# An antibody Fv against a YtkA-like domain

This site on the YtkA-like domain-containing protein from Solibacillus posed a mixed chemical problem. Its strands and loops set acidic side chains beside nonpolar ones, so a binder had to cover hydrophobic surface while leaving carboxylates with water or polar partners.

Target sequence: MKRLLLTVLLLTGCSAQANETLDVTLNASKSELEAFEPVTITATVMYNGKPIQNDVEIEFELINPTGNAIGSVTPDTSGDGKYAIETSFDGTGIYKVISHVSYGQLHEMPEIEVKLK

Starting Fv: VH: EVQLVESGGGLVQPGGSLRLSCAASGFSFRMAYMNWVRQAPGKGLEWVGEIQPSRRDSTTHYAESVKGRFTISRDDSKNSLYLQMNSLKTEDTAVYYCARLGPPLLVKVTWKPQKDPWGQGTTVTVSS VL: DIVMTQTPLSLSVTPGQPASISCKSSQSLENSFGDSSLNWVLQKPGQSPQRLIYEASNRDSGVPDRFSGSGSGTDFTLKISRVEAEDVGVYYCMQTQDLLTFGQGTKLEIK

In silico complex, binder last:
Amino acid sequence: MKRLLLTVLLLTGCSAQANETLDVTLNASKSELEAFEPVTITATVMYNGKPIQNDVEIEFELINPTGNAIGSVTPDTSGDGKYAIETSFDGTGIYKVISHVSYGQLHEMPEIEVKLK
Amino acid sequence: EVQLVESGGGLVQPGGSLRLSCAASGFSFRMAYMNWVRQAPGKGLEWVGEIQPSRRDSTTHYAESVKGRFTISRDDSKNSLYLQMNSLKTEDTAVYYCARLGPPLLVKVTWKPQKDPWGQGTTVTVSS
Amino acid sequence: DIVMTQTPLSLSVTPGQPASISCKSSQSLENSFGDSSLNWVLQKPGQSPQRLIYEASNRDSGVPDRFSGSGSGTDFTLKISRVEAEDVGVYYCMQTQDLLTFGQGTKLEIK
Repeated sequence: MKRLLLTVLLLTGCSAQANETLDVTLNASKSELEAFEPVTITATVMYNGKPIQNDVEIEFELINPTGNAIGSVTPDTSGDGKYAIETSFDGTGIYKVISHVSYGQLHEMPEIEVKLK
Repeated sequence: EVQLVESGGGLVQPGGSLRLSCAASGFSFRMAYMNWVRQAPGKGLEWVGEIQPSRRDSTTHYAESVKGRFTISRDDSKNSLYLQMNSLKTEDTAVYYCARLGPPLLVKVTWKPQKDPWGQGTTVTVSS
Repeated sequence: DIVMTQTPLSLSVTPGQPASISCKSSQSLENSFGDSSLNWVLQKPGQSPQRLIYEASNRDSGVPDRFSGSGSGTDFTLKISRVEAEDVGVYYCMQTQDLLTFGQGTKLEIK
């Protein structure tokens, strides 16, 4: 139960322990590209519905169509919970971008696909 | 601030064993490719081996001169890199550095690079 | 393995004079974007190695502008426009294209 147990921890306190959520959405400025065409990949990082900029660990991992890592990049931040890279690819097929995000003990790993024609 | 601190060096006899540690902070260690590099007295830098991130099954690669005798491991929960050295030879005498050095980006990215410092090194002496 | 060859292996330079170090790789370090996975690393006496130049020509933060890197593919050069006393040490080129390999090092001394 009880609020009090949680109070011991909490009171540590209490209901903030409630449903802490780290929500990360990953977006590409274009989902189908030509080789060498620039694309912006943006992660939007929200904690309990609000954008966060402090104490976020974030890395973008880029994966080629055969499943091999081809880059691991710390993105720039533009404020308002947004973290982005501008990148381009030199091959064809389906590439993946995985955003590895940590905030305290919370971790999220959304991914997005980008197709190279 | 990225920091790497090596420890565990010492004096051992030929045929002996030693385990080096590297404590990491200031970056996402679990995502990093980590390397050991050594420098024998009066000599140049020599790559020893790498360990890949856990998402790559922590795959290891070794220089031919140490293959079969040295084992690299990592503990991401402790942000720590290890080098187990067995069957040591006098030619393994060196300062050992850990470093975050990964494969080249196979993409073009616009950004300011994070600093990639080396640790201070730890000295291993293999001598009768 | 990619073999890295440095020349010269030793330089003795009068303060204020330029210095130039060549590095050649046995294979191209250039990717399809025209970037080369070539780094220059300095080890000052009694210190750990530190990176000066990455991707052949980009200075790391805090590196004086008298250091410049150039080249692509297999041929690379590090230049110091005016050598100063604090520049003494051993300079290595290092490739990261396929694992890691280092040149033999170039020891820079003051005359």

All structures and effects on binding were computed estimates, and none was measured. Binder residues are labelled heavy or light and numbered sequentially along each chain, without an antibody numbering scheme.

## 1. Heavy Arg55Tyr

Heavy Arg55Tyr, in CDR-H2, was predicted to be very helpful and gave the new working design. Arginine had formed a salt bridge with target Glu61, whereas tyrosine lay against target Glu59, Glu61 and His100 and hydrogen-bonded to Ser72. Heavy Ser28 and Arg30 also reached target Glu57, the latter through a salt bridge. A ring covering this patch probably suited it better than a flexible cation.

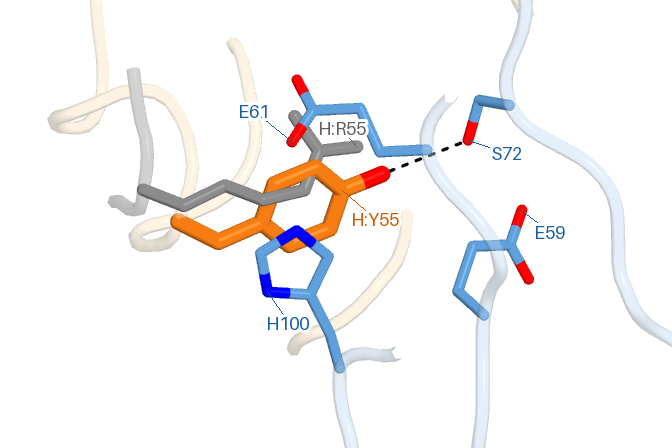
Heavy Arg55Tyr, with the old binder laid onto the new pose, shows the old side chain in gray, the new in orange, and target Glu59, Glu61, Ser72 and His100 in blue. Only one of the repeated predictions is pictured each time, with dashes for its possible hydrogen bonds; only those that persist from model to model count as bonds in the text.

## 2. Heavy Gly102Gln and light Gln97Trp

Together, heavy Gly102Gln and light Gln97Trp were predicted to be helpful, and both were kept. Neither CDR3 position held a steady target contact before or after, although heavy Tyr33 gained a hydrogen bond to target Ser72. The benefit may have come indirectly, through loop shape.

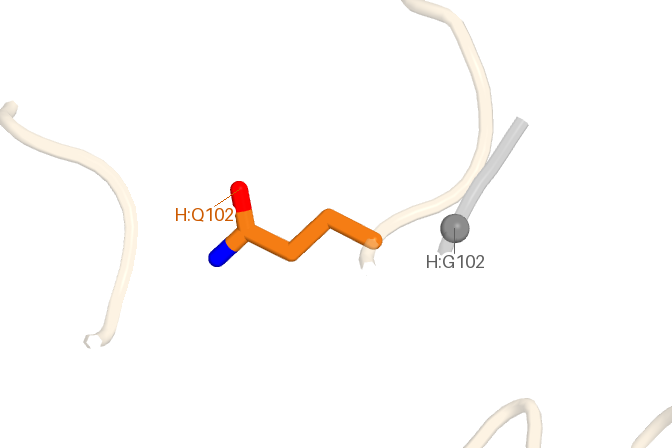
Heavy Gly102Gln appears with no target residue near enough to draw.

## 3. Heavy Leu106Asn, Val109Ile and Trp111Gly

Combining heavy Leu106Asn, Val109Ile and Trp111Gly in CDR-H3 was predicted to be very harmful. Asparagine preserved the backbone hydrogen bond to target Ile70, and isoleucine touched target Thr87 as well as Val73. Glycine gave up tryptophan's contact with Val73, while heavy Ser28 and Tyr33 lost hydrogen bonds. Reduced packing and a looser loop were plausible causes, but no mutation was isolated.

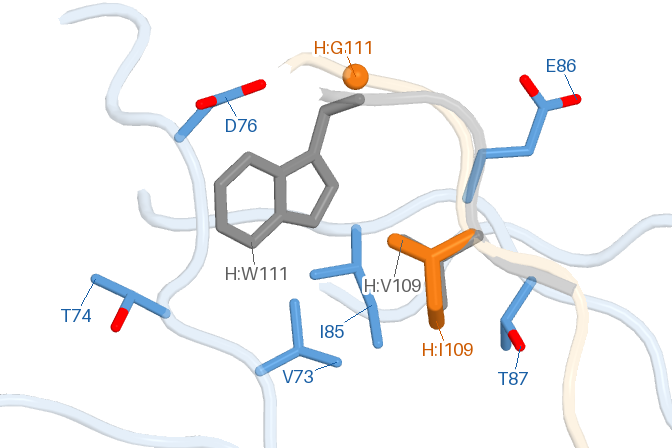
Heavy Val109Ile and Trp111Gly are shown near target Val73, Thr74, Glu86 and Thr87.

## 4. Heavy Tyr55Lys and Val107Ile

The prediction for heavy Tyr55Lys with Val107Ile was one of severe harm. Tyrosine had covered the patch around target Glu59, and valine had rested against target Ile70 and Phe89. The variant could not be placed reliably, so contacts could not show whether losing the ring or enlarging the valine mattered more.

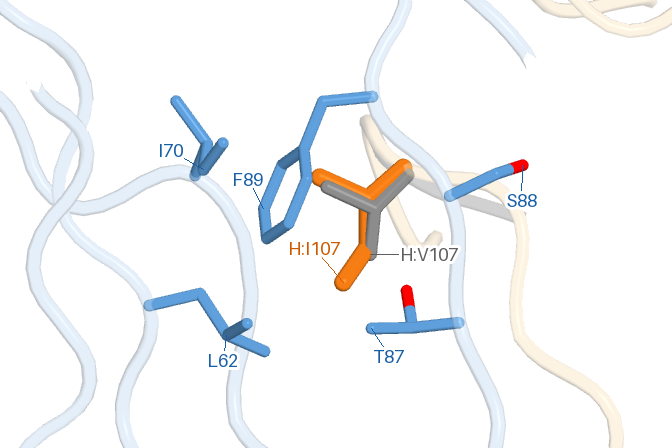
Heavy Val107Ile is drawn with target Leu62, Ile70 and Phe89.

## 5. Heavy Tyr55Trp and Val109Asn

Heavy Tyr55Trp paired with Val109Asn was predicted to be strongly harmful. No dependable binding arrangement emerged. Tryptophan may have been too bulky for tyrosine's place by target His100, or asparagine too polar to replace valine against target Val73.

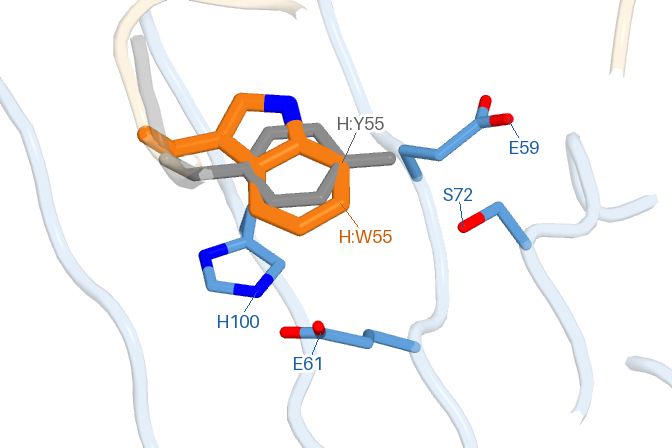
Heavy Tyr55Trp, laid onto the earlier design's pose, appears beside target Glu59, Glu61, Ser72 and His100.

## 6. Heavy Tyr55Phe and Trp111Lys, light Leu100Pro

As a set, heavy Tyr55Phe, heavy Trp111Lys and light Leu100Pro were predicted to be helpful, and all entered the working design. Phenylalanine retained the ring's packing but lacked the hydroxyl that had bonded to target Ser72. Lysine touched target Val73, as tryptophan had, and added Thr74, presumably using its long hydrocarbon stem. Light position 100 remained without steady target contact.

Heavy Tyr33 and Thr110 also lost side-chain hydrogen bonds to target Ser72 and Glu86, respectively. The contacts did not clearly explain the gain.

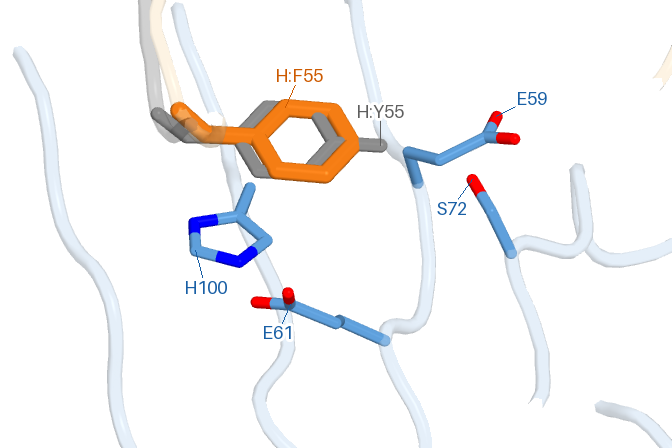
Heavy Tyr55Phe is shown with target Glu59, Glu61, Ser72 and His100.

## 7. Heavy Phe55Tyr and Val107Gly

Introducing heavy Phe55Tyr and Val107Gly was predicted to be harmful. Hydrogen bonds to target Ser72 and Glu86 returned, but glycine only grazed target Ile70 and Ser88, where valine had packed against Ile70 and Phe89. Heavy Lys111 also left target Val73. Removing the nonpolar side chain entirely may have unsettled CDR-H3.

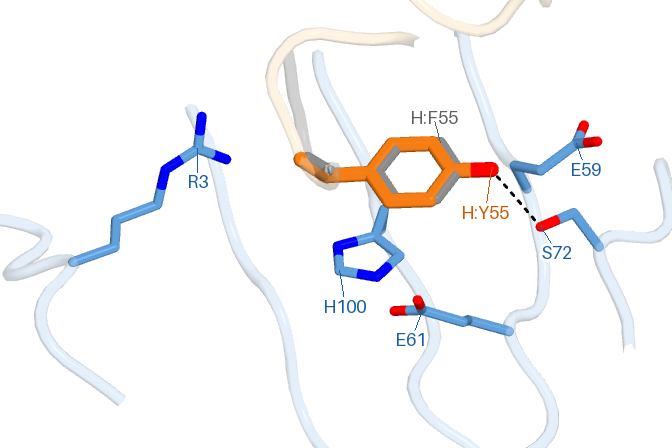
Heavy Phe55Tyr appears among target Glu59, Glu61, Ser72 and His100.

## 8. Heavy Arg30Asn and light Phe33Trp

Heavy Arg30Asn with light Phe33Trp was predicted to be harmless but no improvement, so neither was kept. In CDR-H1, a hydrogen bond replaced the salt bridge to target Glu57. In CDR-L1, tryptophan preserved packing against target Phe36, Ser88, Phe89 and Asp90 and added a hydrogen bond to Ser88. Elsewhere, light Ser32 reached target Phe36 and heavy Val107 lost Phe89. Gains and losses may have cancelled.

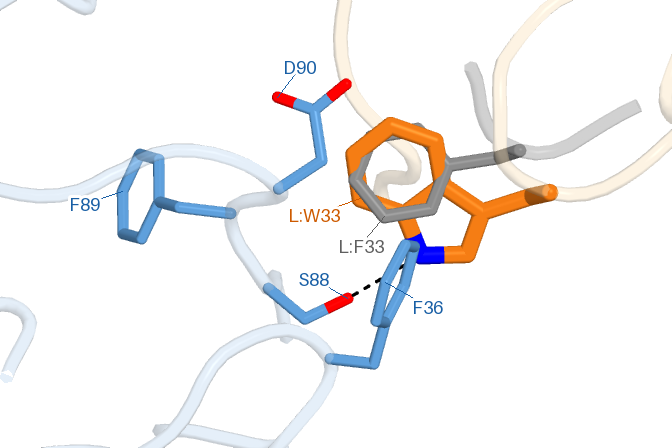
Light Phe33Trp is drawn beside target Phe36, Ser88, Phe89 and Asp90.

## 9. Heavy Val107Ala

On its own, heavy Val107Ala was predicted to be neutral, and valine stayed. Alanine lost target Ile70 but still met Phe89, suggesting that a methyl group supplied enough nonpolar contact here.

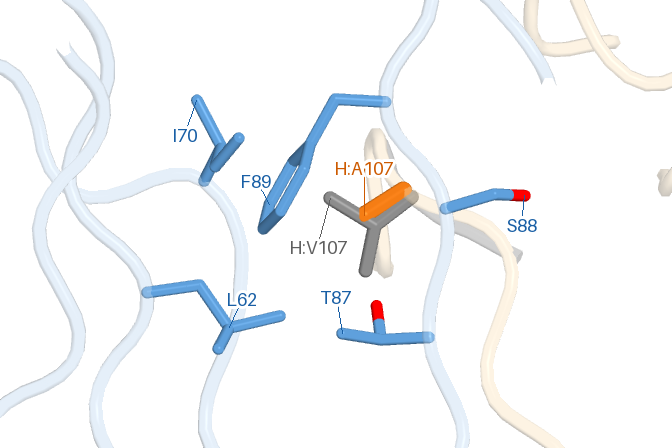
Heavy Val107Ala is shown near target Leu62, Ile70 and Phe89.

## 10. Heavy Val109Thr

Little change was predicted for heavy Val109Thr, which was not adopted. Threonine has valine's branched shape but carries a hydroxyl. It exchanged packing against target Val73 for a hydrogen bond to the Glu86 backbone, apparently an even trade.

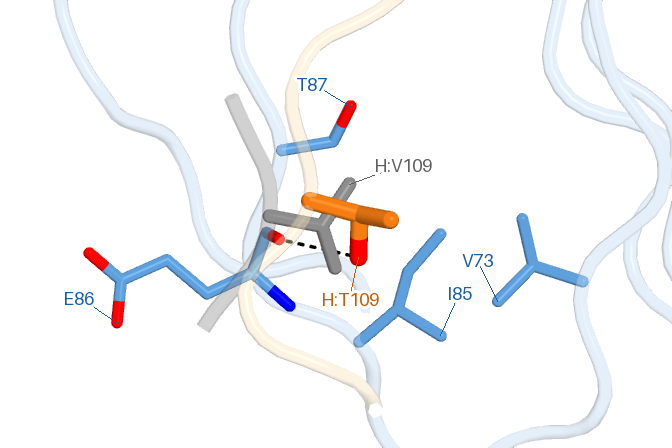
Heavy Val109Thr appears with target Val73, Ile85, Glu86 and Thr87.

## 11. Heavy Thr110Lys

Heavy Thr110Lys was predicted to be harmless, without earning a place in the working design. Lysine kept the backbone hydrogen bond with target Glu86 and added packing, but no salt bridge formed. This position probably contributed mainly through its backbone.

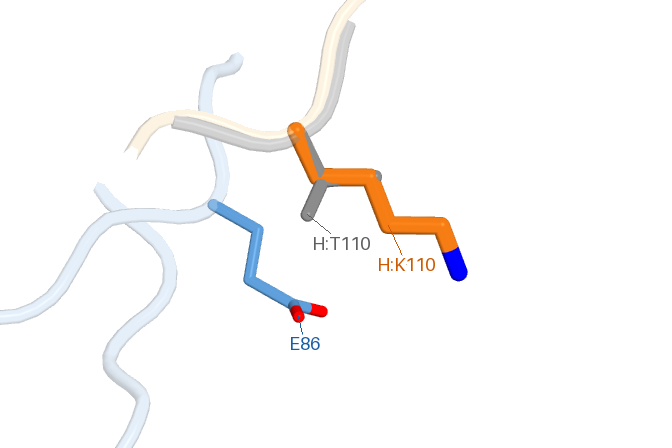
Heavy Thr110Lys is drawn next to target Glu86.

## 12. Light Ser32Gly

The predicted effect of light Ser32Gly was neutral, and serine was retained. Serine had hydrogen-bonded to target Asp90, whereas glycine merely brushed Asp90 and Phe36. That bond seemed dispensable, perhaps because water could satisfy the carboxylate instead.

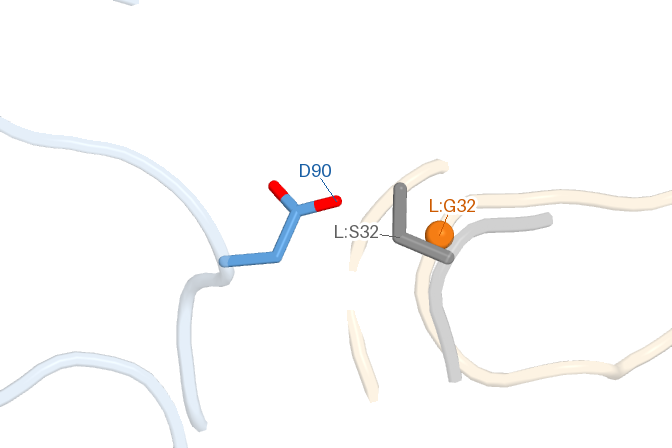
Light Ser32Gly is shown beside target Asp90.

## 13. Heavy Tyr33Glu and Phe55Tyr

Jointly, heavy Tyr33Glu and Phe55Tyr were predicted to be harmless, leaving the working design unchanged. Glutamate lost the old ring's contact with target Ser72, while the new tyrosine hydrogen-bonded to that residue. This tolerance pointed toward Val107Gly as the likelier liability in design 7, though Phe55Tyr was never tested alone.

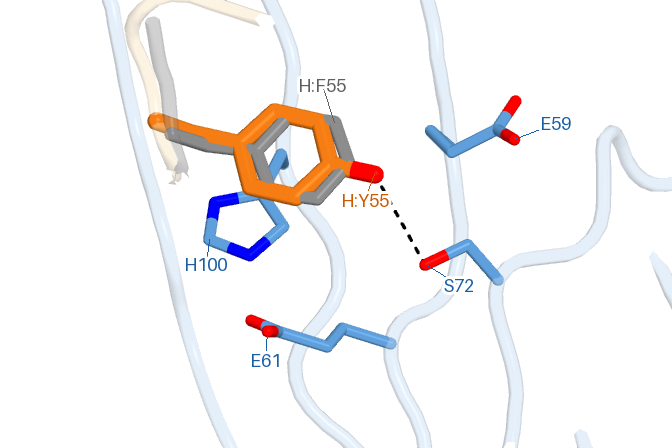
Heavy Phe55Tyr is drawn with target Glu59, Glu61, Ser72 and His100.

## 14. Heavy Ser28Pro and Leu105Arg, light Ser32Asn

The combination of heavy Ser28Pro, heavy Leu105Arg and light Ser32Asn was predicted to be harmful. Proline lost serine's hydrogen bond to target Glu57. Leucine had sat against target Gly71, but arginine only skimmed Ile70, Ser72 and Val73. Asparagine maintained the contacts with target Asp90. Heavy Met31 and Lys111 also lost some packing, so both CDR-H1 and CDR-H3 may have fitted less closely.

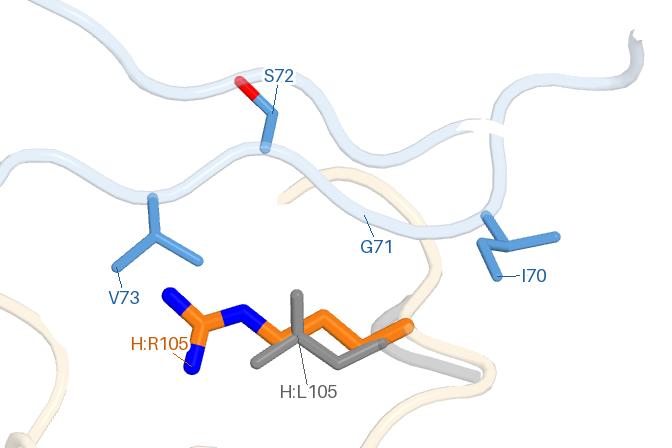
Heavy Leu105Arg appears alongside target Ile70, Gly71, Ser72 and Val73.

## 15. Heavy Ser28Asn, Arg56Tyr and Thr110His

Heavy Ser28Asn, Arg56Tyr and Thr110His together were predicted to be very harmful. The binder shifted, with asparagine bonding to the target backbone at Glu57 and His100 and histidine keeping the backbone bond to target Glu86. Tyrosine replaced the salt bridge to target Glu61 with a hydrogen bond, and heavy Arg30 lost its bridge to Glu57. New packing, including against target Ala69, His107 and Met109, apparently could not offset the shift and the lost charge pairs.

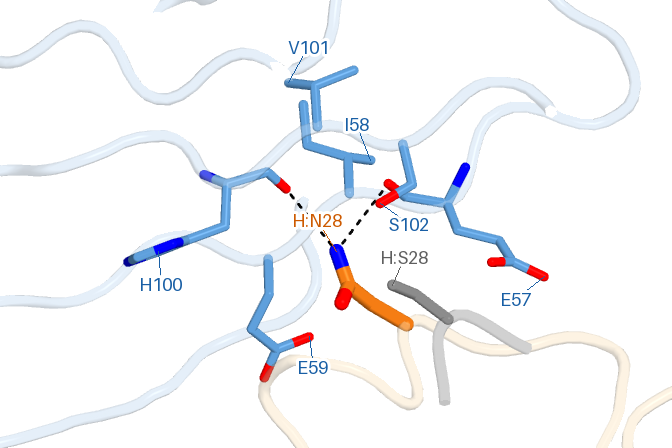
Heavy Ser28Asn, with the old binder laid onto the new pose, is shown near target Glu57, Glu59 and His100.

## What this target wants from a binder

Design 6 was the best overall, predicted to be far better than the start. It carried heavy Arg55Phe, Gly102Gln and Trp111Lys with light Gln97Trp and Leu100Pro.

Final Fv: VH: EVQLVESGGGLVQPGGSLRLSCAASGFSFRMAYMNWVRQAPGKGLEWVGEIQPSFRDSTTHYAESVKGRFTISRDDSKNSLYLQMNSLKTEDTAVYYCARLQPPLLVKVTKKPQKDPWGQGTTVTVSS VL: DIVMTQTPLSLSVTPGQPASISCKSSQSLENSFGDSSLNWVLQKPGQSPQRLIYEASNRDSGVPDRFSGSGSGTDFTLKISRVEAEDVGVYYCMQTWDLPTFGQGTKLEIK

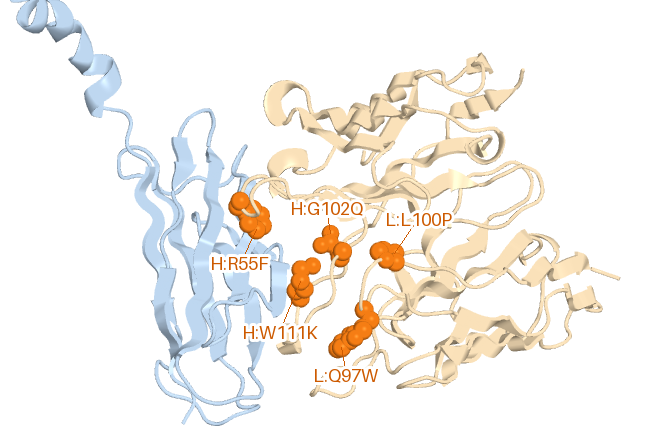
The final complex shows the target in pale blue, the binder in pale orange, and side chains differing from the start as orange spheres.

The predictions favored phenylalanine or tyrosine at heavy 55, over target Glu59, Glu61 and His100. Around that ring, heavy Met31 supplied packing, and heavy Arg30 and Arg56 paired with target glutamates.

They also favored a CDR-H3 whose backbone at heavy 106, 108 and 110 bonded to target Ile70, Ser88 and Glu86. Leucine served at heavy 105, valine or alanine at 107, valine or threonine at 109, and a long side chain such as lysine at 111. At light 33, either phenylalanine or tryptophan covered the patch around target Phe36 and Phe89.

The clearest thing to avoid was arginine at heavy 55. Other warnings came only from combined mutations: lysine or tryptophan at heavy 55, glycine at heavy 107 or 111, arginine at heavy 105, and loss of both salt bridges. Extra side-chain hydrogen bonds did not reliably improve predicted binding.